# Shaping a minibinder against CoxG

A phenylalanine on a leucine-rich helix marks this site on CoxG, a bacterial carbon monoxide dehydrogenase subunit. Beside it lie valine-bearing strands and glycine-rich turns, with lysine and arginine nearby.

Target sequence: MEMNGSQHIQAAQAIVWKALLDPAVLKDCVPGCQELTGTTETGFEATVVQRVGPVKATFKGTVTLDQLNEPVGLVLQGEGKGGAAGFAKGNARVTLTPSEEGTVLVYQVEAHIGGKLAQLGSRLIDGFAKKMADDFFQRFKTAVENRPVEA

Starting binder: SREEVERRIREHTARLYELIDKIRNREGDEDALMYEFAVIFVSLANLMDENEVPGADEFLDRILKEYREALQ

Co-folded model of the target and the binder:
């Protein structure tokens, strides 16, 4: 399955690039993110809480930014820990291209799951990774388009 | 607290078995049920790991076995 997507963002490429590096923006792009601590250089630690059915699920993971090529692109890398159940790793390669009315953001996603988590099914893994990326970048578009114009 | 952790483990576990039963009975959207199972399973594993709950590995294996059997 192809795990690609795109967003057309009504903002200049430089503004979009700056937002990709802004921890406050990134925190808003992860639903249920309670804390995001760290720096662009060292990476971030995230704590996420989601209600799933009757259960309050809590997750912890890391996010790093890699291969920065300002203002054209970067790689977002994430890892979630599953304790005794294993791990989940993903990355999204992001490319920015200017357009007449803003910026086109394209992302390509890969995901890898190990340990007991691998027994949950490969169909689920691919679908989950795609959904997470789509949700993240939809929220990103909204956050960038709703920001005040920087002086 | 210890009581809060034990309560959360019971809640996670009860939901996981409820999802297994729905999958076994072919009730509802299988992909949606599998998704909810995965999220809650990871959350349970983390909860047990962070609190050093003894027997977590075997407990999680047992739940996975029933999940996989229900999908067949």
């Amino acid at each position: 399955m192809e795990m690609n997507g795109s967003q057309h963002i009504q903002a200049a490429q430089a503004i979009v690039w700056k937002a990709l590096l802004d921890p406050a923006v990134l925190k808003d792009c992860v639903p249920g993110c309670q804390e995001l601590t760290g720096t662009t250089e060292t990476g971030f630690e995230a704590t996420v809480v989601q209600r799933v059915g009757p259960v309050k699920a809590t997750f912890k993971g890391t996010v790093t930014l890699d291969q920065l090529n300002e203002p054209v692109g970067l790689v977002l890398q994430g890892e979630g820990k599953g304790g005794a159940a294993g791990f989940a790793k993903g990355n999204a390669r992001v490319t920015l291209t200017p357009s007449e009315e803003g910026t086109v953001l394209v992302y390509q996603v890969e995901a890898h799951i190990g340990g007991k988590l691998a027994q949950l099914g490969s169909r689920l893994i691919d679908g989950f990774a795609k959904k997470m990326a789509d949700d993240f970048f939809q929220r990103f578009k909204t956050a960038v388009e709703n920001r005040p114009v920087e002086a | 607290s210890r009581e809060e952790v034990e309560r959360r483990i019971r809640e996670h576990t009860a939901r996981l078995y409820e999802l297994i039963d729905k999958i076994r009975n072919r009730e509802g959207d299988e992909d949606a049920l599998m998704y909810e199972f995965a999220v809650i399973f990871v959350s349970l594993a983390n909860l047990m790991d962070e609190n050093e709950v003894p027997g977590a590995d075997e407990f999680l294996d047992r739940i996975l076995k029933e999940y996989r059997e229900a999908l067949q």

The 72-residue binder laid helix 2 along the site, flanked by helices 1 and 3. All structures and changes in binding here were computed, not measured. Each candidate was compared with its parent, the best design up to that point.

## 1. Y35F

Binder Y35, on helix 2, rested against target F128. Next to the parent, the Y35F variant was predicted to bind about equally well, and it was not kept. The phenylalanine touched target F128 and L124, suggesting that the hydroxyl was dispensable here.

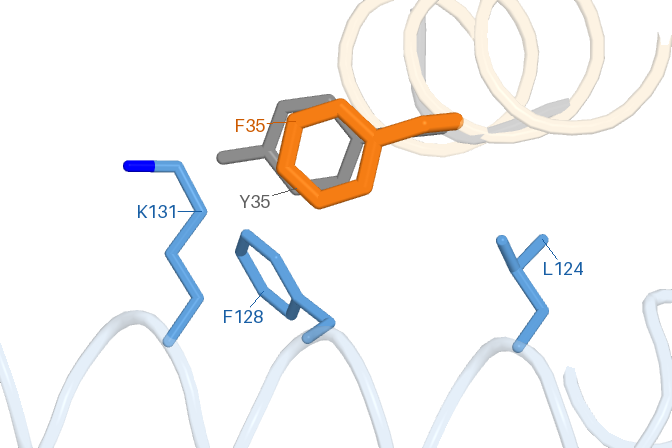
Y35F beside target L124, F128 and K131, with the old side chain gray, the new one orange and target residues blue. The close-ups each come from a single predicted structure, whose polar contacts are dashed; the text goes by what most predictions agree on, which may be fewer bonds.

## 2. V39A

Binder V39, midway along helix 2, packed against target V52 and F59. There was reason to expect stronger binding from V39A, which became the parent. Alanine kept both contacts, and binder R8 gained a hydrogen bond to the target's K56 backbone. The smaller side chain may have let the helix settle more comfortably against the strands.

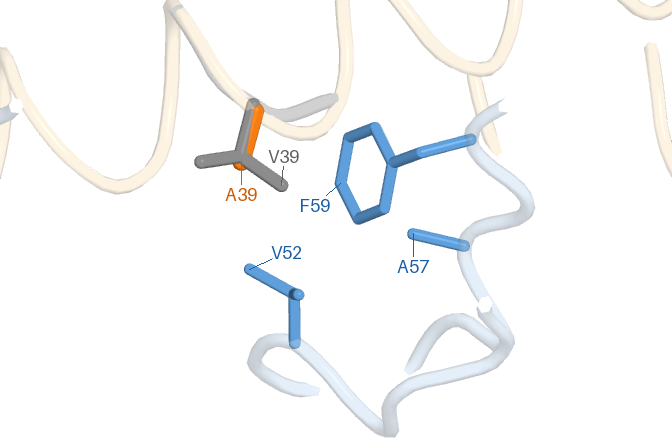
V39A with target V52, A57 and F59.

## 3. H12F, E50P and L64Q

Binder H12 grazed target V55, K56 and A57, E50 formed a salt bridge with target K60, and L64 lay against target K116 and Q119. Introducing H12F, E50P and L64Q brought a steep decline in predicted binding. No reliable pose emerged. Proline could have disturbed helix 2, and glutamine removed a hydrophobic side chain, but blame could not be assigned.

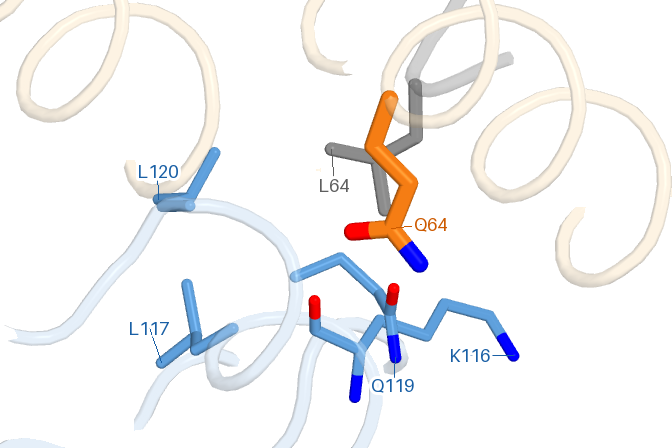
L64Q with target K116, L117, Q119 and L120.

## 4. F37I, L64F and R68I

Binder F37 covered target L120. On helix 3, L64 met target K116 and Q119, while R68 hydrogen-bonded to the Q119 backbone. The binder bearing F37I, L64F and R68I was predicted to engage less tightly than the parent. It docked differently: I37 had no consistent partner, F64 reached target G53, P54, L120 and F128, and I68 met L124. These new hydrophobic contacts apparently failed to replace the original arrangement.

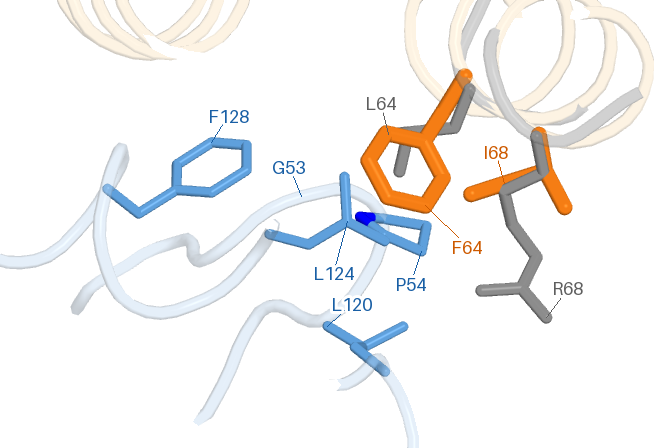
L64F and R68I with target G53, P54, L120, L124 and F128, the old binder laid onto the new pose.

## 5. Y35K and A38Q

Binder Y35 now spanned target L124, G127 and F128, while A38 only brushed L120 and L124. With Y35K and A38Q, the modelled association was weaker than in the parent. Q38 reached both leucines, but K35 retained only L124. Two polar side chains probably suited this greasy patch poorly.

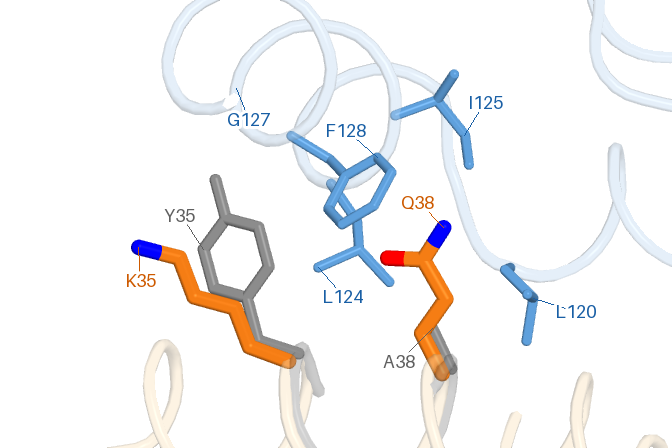
Y35K and A38Q with target L120, L124, I125, G127 and F128.

## 6. E36D

Binder E36 leaned on target V52. If the binder took on E36D, its engagement would likely be impaired. The shorter aspartate still touched V52, but binder A39 no longer did, and R8 lost its hydrogen bond to the target's K56 backbone. The cost may have reflected how this particular parent was seated.

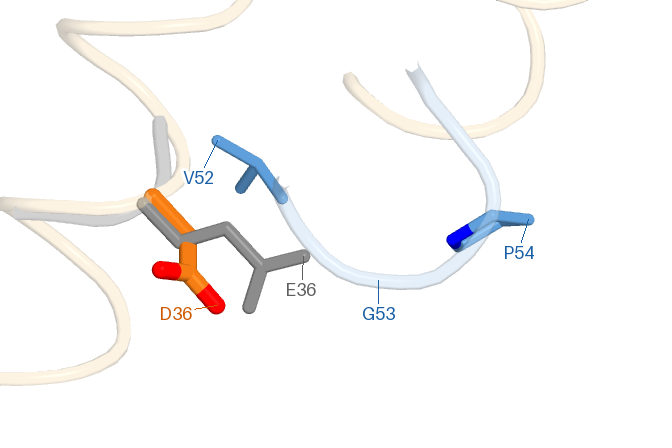
E36D with target V52, G53 and P54.

## 7. I40M and Y67R

Binder I40 sat against target V52 and V55; Y67 packed on target L120 and hydrogen-bonded to its backbone. Relative to the parent, the variant with I40M and Y67R bound worse in the prediction. Both replacements kept those contacts, though the binder's R8 hydrogen bond disappeared. The contacts explained little, but two more flexible side chains might have cost more to hold in place.

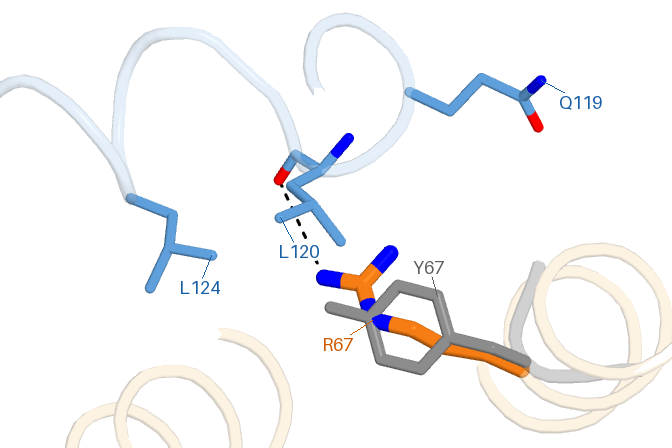
Y67R with target Q119, L120 and L124.

## 8. D31I and Y67W

Binder D31, early in helix 2, formed a salt bridge with target R123, and Y67 held target L120. D31I with Y67W was expected to strengthen binding, and both were carried forward. The pose shifted, placing I31 against target G127 and F128, while binder M34 gained L120 and F128. W67 preserved the packing and backbone hydrogen bond at L120. Broader hydrophobic cover of the target helix plausibly outweighed the lost salt bridge, though neither mutation was tested alone.

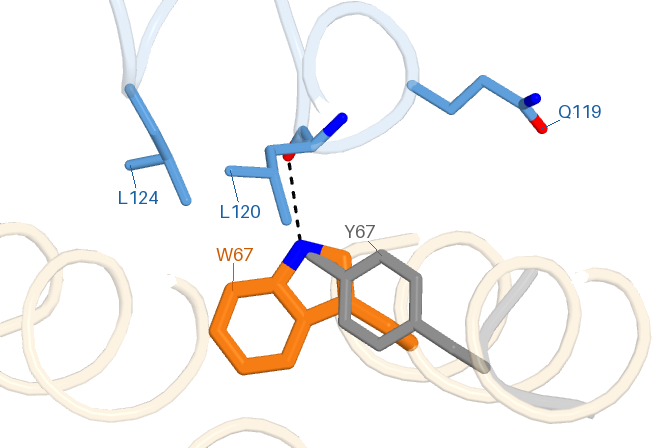
Y67W with target Q119, L120 and L124.

## 9. E36D

In the new parent, binder E36 still touched target V52. Introducing E36D here produced essentially no shift in predicted binding, so glutamate stayed. Aspartate kept V52 and added a hydrogen bond to target Q50. That bond, absent in candidate 6, may have offset the cost of shortening the side chain.

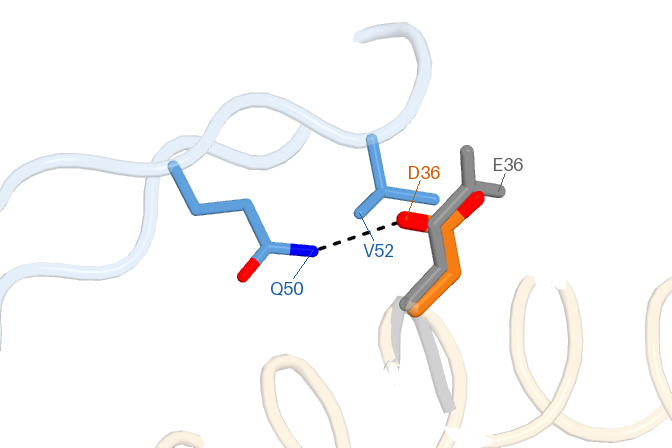
E36D with target Q50 and V52.

## 10. H12K and E36D

Binder H12, on helix 1, packed against target V55, and E36 against V52. The binder carrying H12K and E36D was predicted to hold the target far less tightly than the parent. It found no dependable pose. Since E36D alone was tolerated in this parent, suspicion fell on H12K, which exchanged a compact ring for a flexible charge beside a valine.

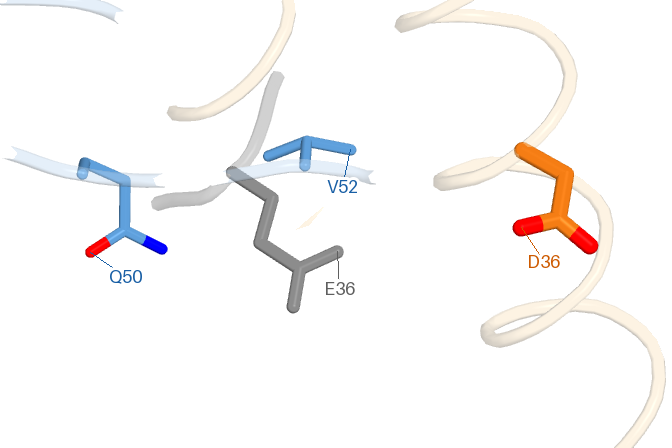
E36D with target Q50 and V52, the variant laid onto the earlier design's pose.

## 11. E36F and D49F

On helix 2, binder E36 contacted target V52, and D49 contacted target A84. In the variant with E36F and D49F, computed binding was weaker than in the parent. Each ring simply inherited the old partner. The contacts gave no clear cause, though the added hydrophobic surface may have stayed exposed.

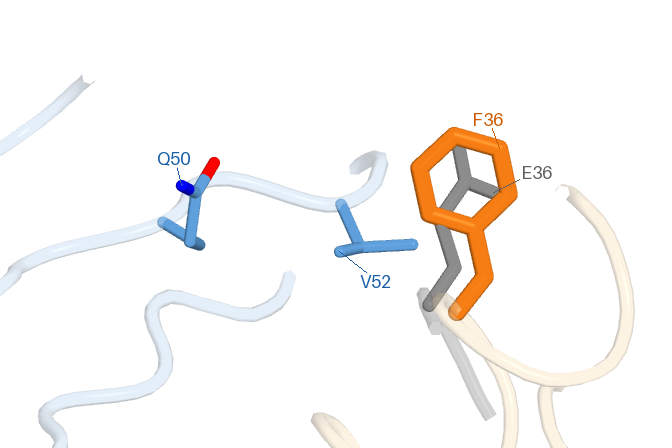
E36F with target Q50 and V52.

## 12. Y35I and R68T

Binder Y35 lay against target Q50 and F128, while R68 packed on and hydrogen-bonded to target Q119. With Y35I and R68T, engagement would likely be severely impaired. I35 kept only F128, T68 lost the hydrogen bond, and binder I31 came away from target G127 and F128. The shorter side chains probably loosened the hold on the target helix, despite new backbone hydrogen bonds from binder N46.

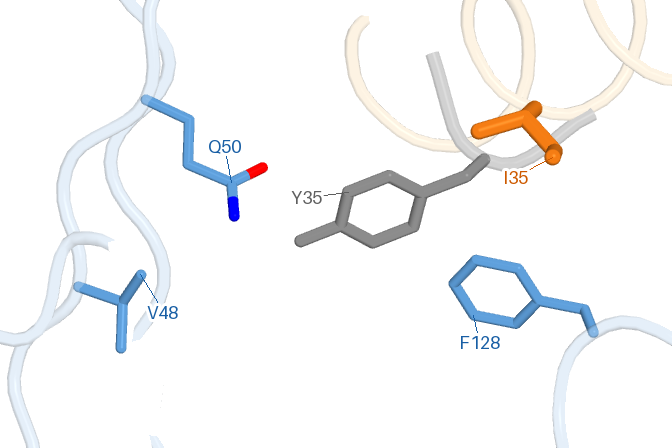
Y35I with target V48, Q50 and F128.

## 13. E36D and D49K

Binder E36 and D49 rested on target V52 and A84, respectively. Compared with the parent, the variant with E36D and D49K was predicted to bind about as well, and neither mutation was retained. D36 again hydrogen-bonded to target Q50, and K49 still touched A84. Charge at position 49 seemed to matter little.

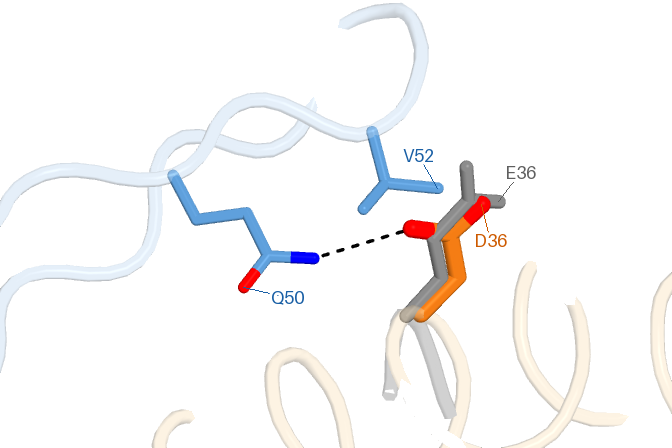
E36D with target Q50 and V52.

## 14. A39W, I40L and W67V

Binder A39 faced target Q50 and F59, I40 met V52 and V55, and W67 held L120. There was reason to expect weaker binding from A39W, I40L and W67V together. W39 additionally reached target V48 and L40 kept both valines, but V67 scarcely reached L120 and lost the backbone hydrogen bond. That loss, or crowding at position 39, could account for the decline.

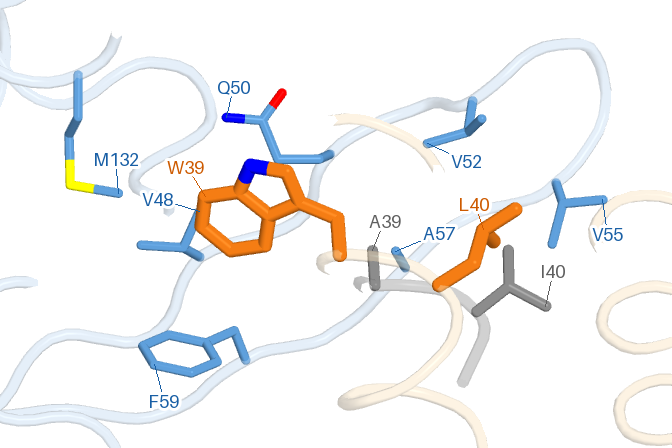
A39W and I40L with target V48, Q50, V52, V55, A57, F59 and M132.

## 15. E36D, A38I and I40V

Binder E36 touched target V52, A38 skimmed L117 and L120, and I40 packed against V52 and V55. Introducing E36D, A38I and I40V left predicted binding about level, and the parent stood. D36 bonded to target Q50, I38 reached L120 and F128, and V40 kept both valines. There appeared to be room at position 38, but filling it brought no net gain in this combination.

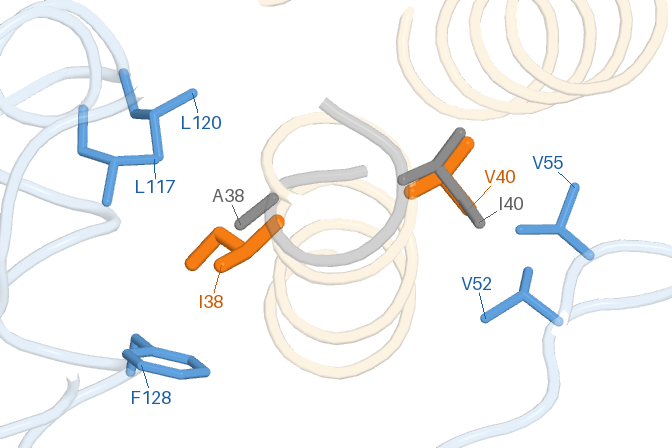
I40V and A38I with target V52, V55, L117, L120 and F128.

## 16. I23L, I40V and D57N

Binder I23, on helix 1, had no persistent target contact. I40 met target V52 and V55, and D57 on helix 3 formed a salt bridge with target K116. The binder bearing I23L, I40V and D57N was predicted to engage more tightly than the parent, and all three were kept. L23 stayed off the interface, V40 retained both valines, N57 only grazed K116, and binder R15 gained target V52. These contacts did not readily explain the improvement, and no single mutation could be credited.

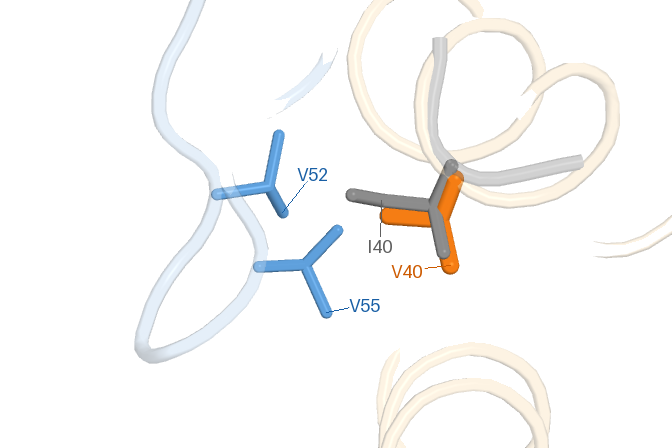
I40V with target V52 and V55.

## The resulting design

Candidate 16 was the best overall, with a confidently modelled interface and far better predicted binding than the start. It carried I23L, D31I, V39A, I40V, D57N and Y67W.

Final binder: SREEVERRIREHTARLYELIDKLRNREGDEIALMYEFAAVFVSLANLMDENEVPGANEFLDRILKEWREALQ

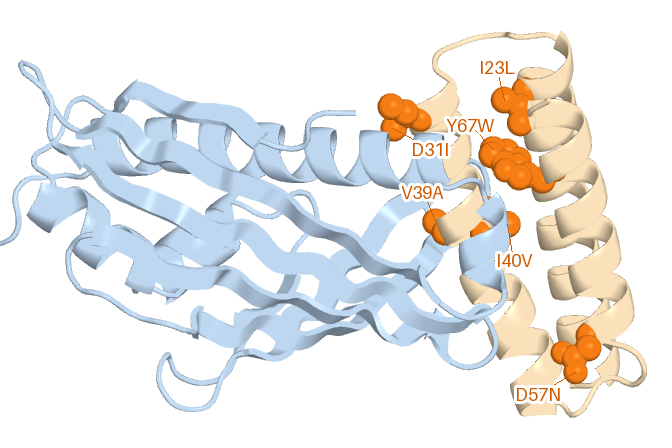
The final complex, with the target pale blue, the binder pale orange and side chains that differ from the start as orange spheres.

## What CoxG wants from a binder

The predictions favored hydrophobic cover of target L120, L124 and F128, supplied by binder I31, M34, F37, an aromatic ring at 35, and W67 with its backbone hydrogen bond. Against target V52, V55 and F59, they favored alanine at binder position 39 and valine or isoleucine at 40.

Binder F41, V42 and A45, never varied, covered the region around target A85, with N46 bonding to nearby backbone. Polar links ran from binder E30 to target R123, D61 to K116, and R68 to Q119, while the salt bridges from D31 and D57 appeared expendable.

The predictions argued against replacing binder H12, losing the ring at 35 or 67, replacing L64 or R68, and placing phenylalanines at both 36 and 49. These cautions came from combined mutations, so they are less certain for any single position.